# Interface edits in a nanobody against a polyketide cyclase

The target is a polyketide cyclase, or possibly one domain of it. The site combines a helical stretch of hydrophobic and acidic side chains with neighbouring strands and loops.

Target sequence: MWTYEHSVETQADADAVFALFSDVSRWPQWNSGVERMELDGPFAAGTGGTMTIPGGETMASKLIWVEEGHGFEDETAVPDAGVVVRVRHTLEAVDGGGTRITFHCAVDGPGAAEVGAMVTADFPEVMAALGALAEGAR

Starting nanobody (VHH) sequence: EVQLVESGGGLVQPGGSLTLSCAASGFDISLFILAWYRQAPGKKRELVAYITRGGGTNYMKSVKGRFTISRDNAKNSVYLQMNSLRAEDTAVYYCAAFRKGRYRFYWGQGTLVTVSS

Co-folded model of the target and the binder:
Amino acid sequence: MWTYEHSVETQADADAVFALFSDVSRWPQWNSGVERMELDGPFAAGTGGTMTIPGGETMASKLIWVEEGHGFEDETAVPDAGVVVRVRHTLEAVDGGGTRITFHCAVDGPGAAEVGAMVTADFPEVMAALGALAEGAR
Amino acid sequence: EVQLVESGGGLVQPGGSLTLSCAASGFDISLFILAWYRQAPGKKRELVAYITRGGGTNYMKSVKGRFTISRDNAKNSVYLQMNSLRAEDTAVYYCAAFRKGRYRFYWGQGTLVTVSS
Repeated sequence: MWTYEHSVETQADADAVFALFSDVSRWPQWNSGVERMELDGPFAAGTGGTMTIPGGETMASKLIWVEEGHGFEDETAVPDAGVVVRVRHTLEAVDGGGTRITFHCAVDGPGAAEVGAMVTADFPEVMAALGALAEGAR
Repeated sequence: EVQLVESGGGLVQPGGSLTLSCAASGFDISLFILAWYRQAPGKKRELVAYITRGGGTNYMKSVKGRFTISRDNAKNSVYLQMNSLRAEDTAVYYCAAFRKGRYRFYWGQGTLVTVSS
């Protein structure tokens, strides 16, 4: 199993950041890797969905953990590569105000290190955009 | 047909420079993360550098400050400028393209770089 995590801090509170997670229609505003996200049900563990990536292709994914105000985790199985990718997104209040945002990626399967390095390559850019967008929503 | 074709490899003296080029055909690199990997004889292939769709770059520690990755989406090409070359940079260099949502790599056939006096 290959893992990686990245963290940023934002002045926004955790509720403001979580609102950007739970409203999946806004994902393209902070995540340039997503053209559209559609859920088959509520923003809750067990809900499947369809993510459209730039260029118009679609991928299935599933929410496997959701905690209001604290984060969520999604899972994607990649049949062509025989790998499973999980990304956990967590929020922690910091002393003096604001929130630490952490994305933790785990990749299981053959070629996990190569896949994982590329899957997580844009985390700094995406997470900086998320933090900035949440601050603008204050 | 999908292809990545590397060029620009060769023999160079220590301290020298080379520019590697990689031309893509059959697909649009603007949708991809682009990377250079290298493999020395008897060693595992290792990630040298990558450039995201948004232009963010990352380098392995031993090449940071000496190598520069760049992309030209209009020419469907990615480049690796290698400066201050050392003997340990000797390897076959591979161009790779990765589509994040599909978790799929396309690989080139490789170009040999030999750093020797």

All structures and effects on binding described here are computed rather than measured. Numbering is sequential along each chain, not by an antibody scheme.

In the starting design, binder I33, A35, L47, Y50, F98 and F105 surround the target's helical M118. Binder Y103 lies against a valine-rich patch, while binder R99 and K100 form salt bridges with target E57 and D122, respectively.

## G54N+R99K+R104N

This mutant is predicted to bind about as well as the starting design. K99 keeps the arginine's salt bridge to target E57, packing against I53 and hydrogen bond to the P54 backbone. Binder positions 54 and 104 have little contact before or after. The edits are not kept.

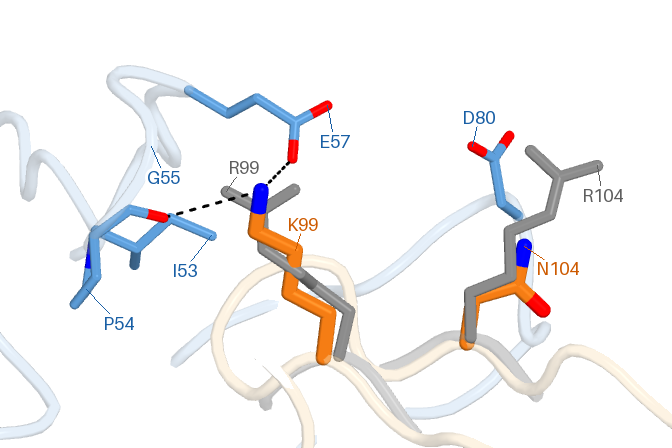
R99K and R104N near target I53, P54, E57 and D80, with old side chains gray, new ones orange and target residues blue. The close-ups each come from a single predicted structure, whose polar contacts are dashed; the text goes by what most predictions agree on, which may be fewer bonds.

## Y103T

Computed against the starting design, Y103T is negative for binding. The tyrosine spans target T76, V78 and V85 on the strands and the helical V115 and V119. Threonine is probably too short to cover this largely hydrophobic patch, although the mutant cannot be placed reliably. Y103 stays.

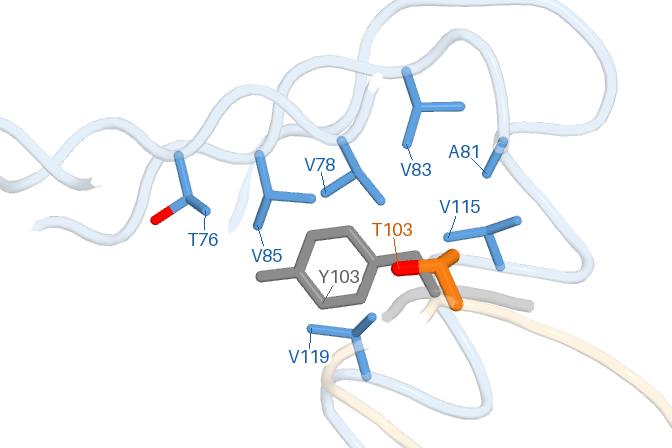
Y103T beside target T76, V78, V85, V115 and V119.

## I33H

For the I33H mutant, predicted binding improves. Histidine rests against target M118, as isoleucine does. The contact changes lie in CDR3: binder K100 moves from target V119 and D122 toward I53, and binder Y103 reaches target V83. The benefit may therefore be indirect. This becomes the best design so far.

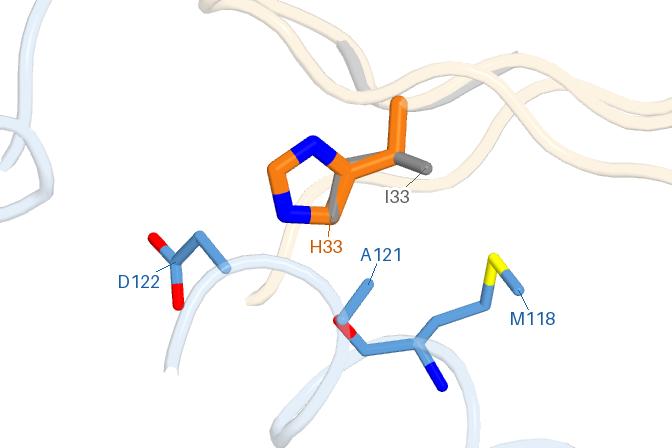
I33H beside target M118, A121 and D122.

## Y50I+K100L+Y103H

These edits are expected to leave the nanobody far less able to bind. I50 still meets target M118 and A121, and L100 trades target I53 for V78. H103, however, holds none of the tyrosine's hydrophobic contacts, and binder F105 loses target V115. The smaller, more polar ring at 103 is a plausible cause, though it is not tested alone. All three edits are dropped.

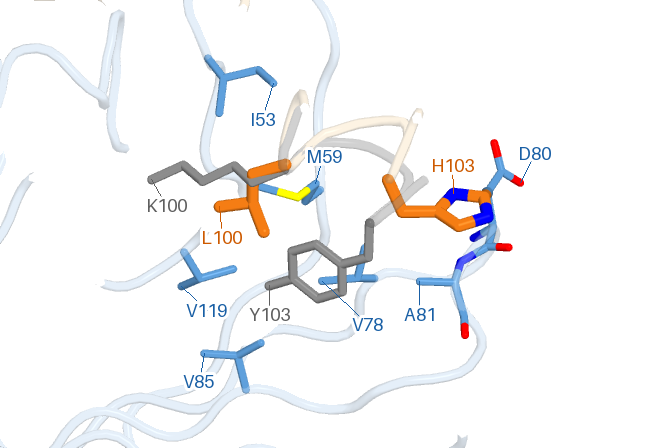
Y103H and K100L near target I53, M59, V78, V85 and V119.

## H33T+G101Y+R102L

Against the best design so far, the computed outcome is positive for binding. Where glycine only grazes the surface, Y101 hydrogen bonds to target N31 and packs against G33, V34, M51 and I53. L102 exchanges salt bridges with target E57 and D80 for packing against I53 and E57. T33 only brushes target M118, and binder K100 returns to target D122.

The surface newly covered by tyrosine may explain the gain, but the edits cannot be separated. All three are carried forward.

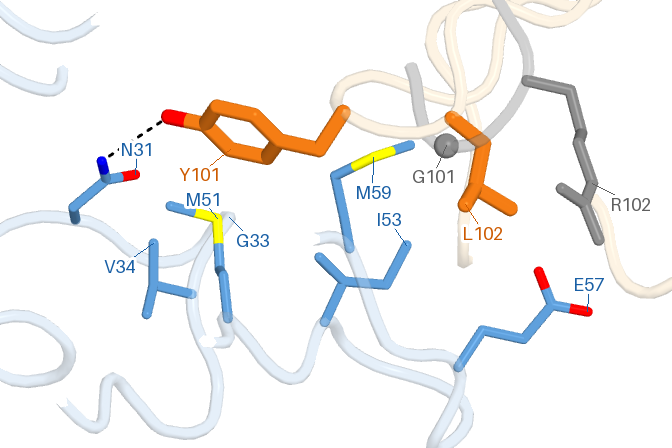
G101Y and R102L among target N31, V34, M51, I53 and E57.

## R104I

With R104I, modelled binding remains essentially unchanged. The arginine has only marginal contact with target E57 and isoleucine finds no stable partner, suggesting that position 104 contributes little in this design. The edit is not kept.

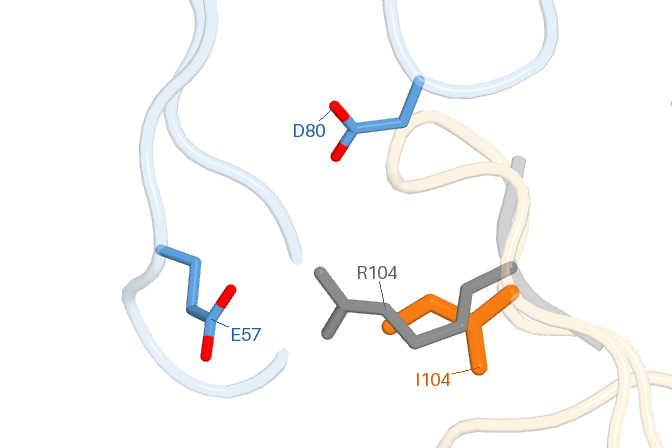
R104I near target E57 and D80.

## R53L+F98M

This pair is predicted to leave the binder much less able to bind, and no dependable pose emerges. It removes binder R53, which hydrogen bonds to the target S32 backbone and lies against P54, and the F98 ring, which covers target M118 and V119. Flexible methionine may replace that ring poorly, but either edit could be responsible. Neither is retained.

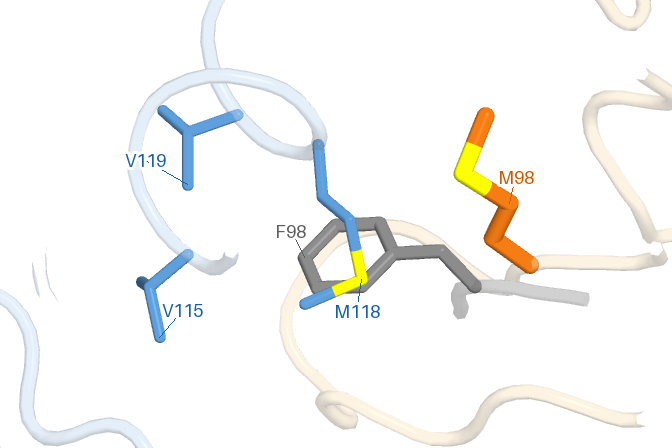
F98M beside target V115, M118 and V119.

## R53P+N58D

Computed against the best design so far, this CDR2 mutant is favorable for binding. P53 gives up the arginine's contacts with target S32 and P54, and binder position 58 has no lasting contact in either form. Binder Y103 adds target M59. These contacts do not readily explain the gain, though proline might stiffen the loop usefully. Both edits are carried forward.

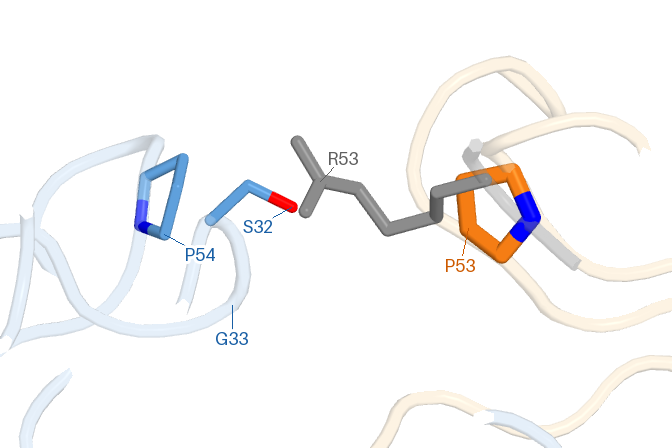
R53P near target S32, G33 and P54.

## L102H

For L102H, predicted binding deteriorates sharply. Histidine keeps the packing against target I53 and E57 and even adds a hydrogen bond to E57, while binder K100 loses its bond to the target V119 backbone. The contacts hardly account for so large a drop; burying a polar ring beside target I53 may cost more than the new bond returns. L102 stays.

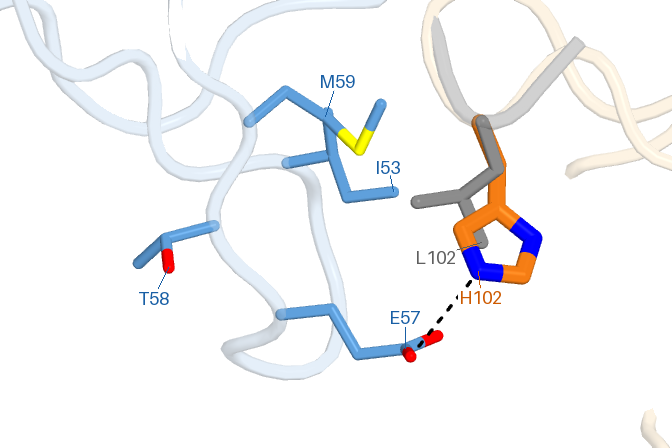
L102H beside target I53, E57, T58 and M59.

## Y101R+R104Y

This mutant is expected to be far less able to bind, and its placement is uncertain. Binder R104 has no persistent contact to lose, whereas Y101 bonds to target N31 and covers G33, V34, M51 and I53. A charge probably suits that mostly nonpolar surface poorly, though Y104 may also interfere. Both edits are discarded.

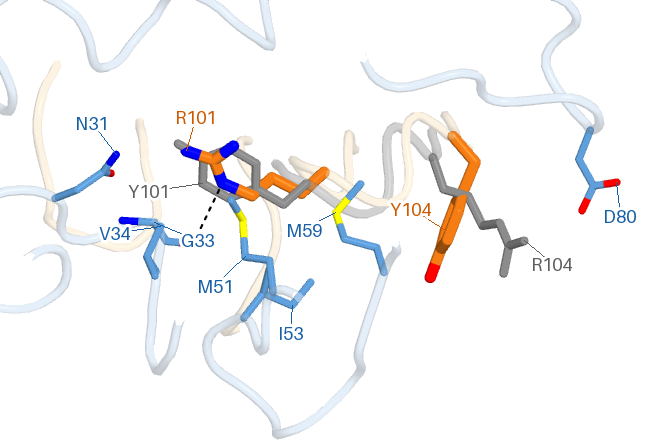
Y101R and R104Y near target N31, V34, M51, I53 and D80.

## G56L+L102I+Y103K

Relative to the best design so far, the computed outcome is strongly negative, with no reliable bound arrangement. Before the edits, the binder G56 backbone bonds to target E125, L102 meets target I53 and E57, and Y103 covers the valine-rich patch. Lysine is a likely mismatch for that patch, but added bulk at 56 or altered branching at 102 could contribute. None is kept.

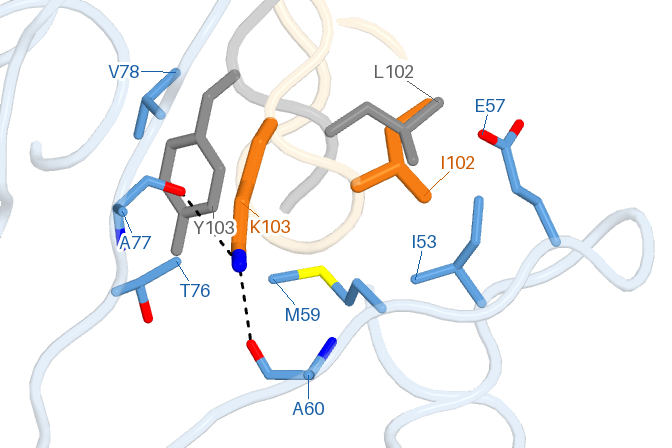
Y103K and L102I near target I53, E57, M59, T76 and V78.

## Y103L+F105H

For this mutant, modelled binding falls steeply, and the pose is unresolved. Y103L removes the ring from the valine-rich patch, while F105H puts a polar ring where phenylalanine meets target E114, V115 and M118. Hydrophobicity without aromatic reach may be insufficient at 103, although the two effects are confounded. Both original residues stay.

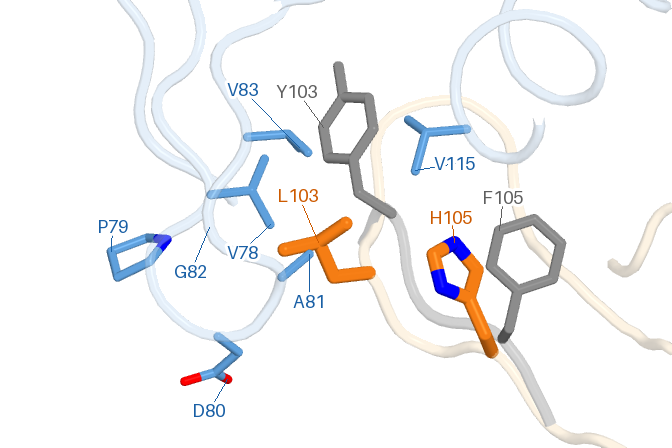
Y103L and F105H, laid onto the earlier design's pose, near target V78, D80, V83 and V115.

## R99E

R99E is predicted to leave the nanobody better able to bind. Glutamate still packs against target I53, but loses the bond to the P54 backbone and sits near the like-charged E57, so its own contacts do not explain the gain.

Adjustments nearby may matter more. Binder L31 gains target S32, binder L102 gains target M59, and the backbone bond to target E125 passes from binder G56 to G54. Binder R104 now forms a salt bridge with target E57. The edit is carried forward.

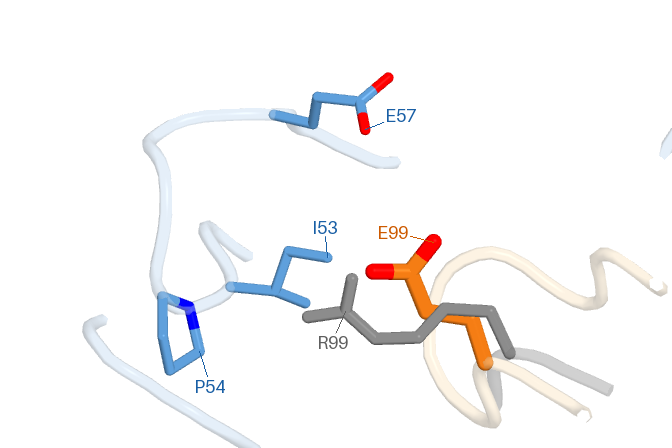
R99E beside target I53, P54 and E57.

## Y101L+R104S

Computed against the best design so far, this pair is highly unfavorable for binding. L101 covers target G33, V34, M51 and I53 but cannot make the tyrosine's hydrogen bond to N31. S104 loses the salt bridge to target E57. Either polar loss could matter, as could the missing ring. The edits are dropped.

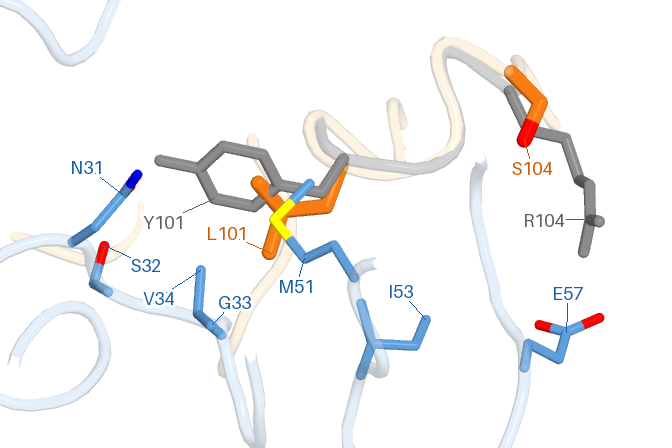
Y101L and R104S near target N31, V34, M51, I53 and E57.

## K100M

For K100M, predicted binding weakens greatly. Methionine lies against target V119 and D122 but cannot form the lysine's salt bridge to D122, and binder T52 also loses that aspartate. The charge pair appears important in this design, although the earlier I33H mutant fares well without it. K100 stays.

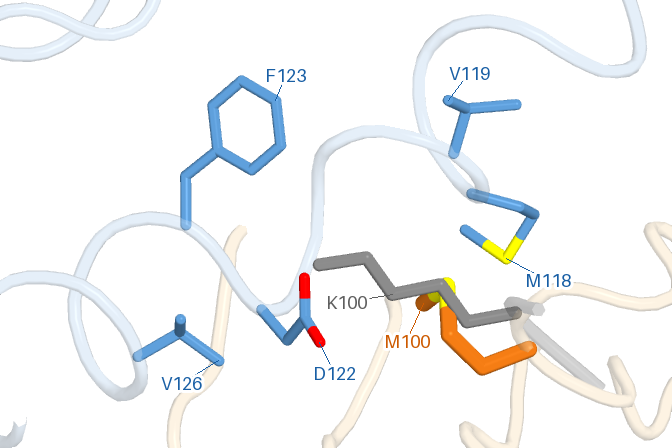
K100M beside target M118, V119, D122 and F123.

## I33T+R53P+N58D+R99E+G101Y+R102L

The best design overall carries these edits and is predicted to bind far better than the starting design, with a confidently modelled interface.

Final sequence: EVQLVESGGGLVQPGGSLTLSCAASGFDISLFTLAWYRQAPGKKRELVAYITPGGGTDYMKSVKGRFTISRDNAKNSVYLQMNSLRAEDTAVYYCAAFEKYLYRFYWGQGTLVTVSS

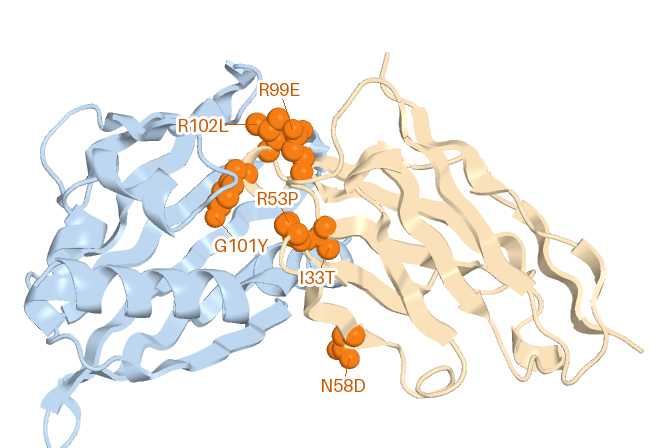
The final complex, with the target pale blue, the binder pale orange and side chains that differ from the start as orange spheres.

The predictions favor an aromatic CDR3 spread over the target's hydrophobic surfaces. Binder F98 and F105 join T33, L47 and Y50 around target M118. Position 103 favors tyrosine across target M59, T76, V78, V85 and V119. Position 101 favors tyrosine covering target V34 and M51 while bonding to N31, and 102 favors leucine beside target I53.

Polar partners meet the surrounding acids: binder K100 pairs with target D122, R104 with target E57 and R45 with target E114, while binder T52 and the G54 backbone bond to target E125. Charge matching alone is an incomplete guide, since position 99 does better with glutamate than with arginine.

The predictions argue against threonine at 103, histidine at 102 and removing the charge at 100 in the final design. They also discourage replacing the aromatic residues at 98, 101, 103 and 105 more generally, although most of that evidence comes from combined edits.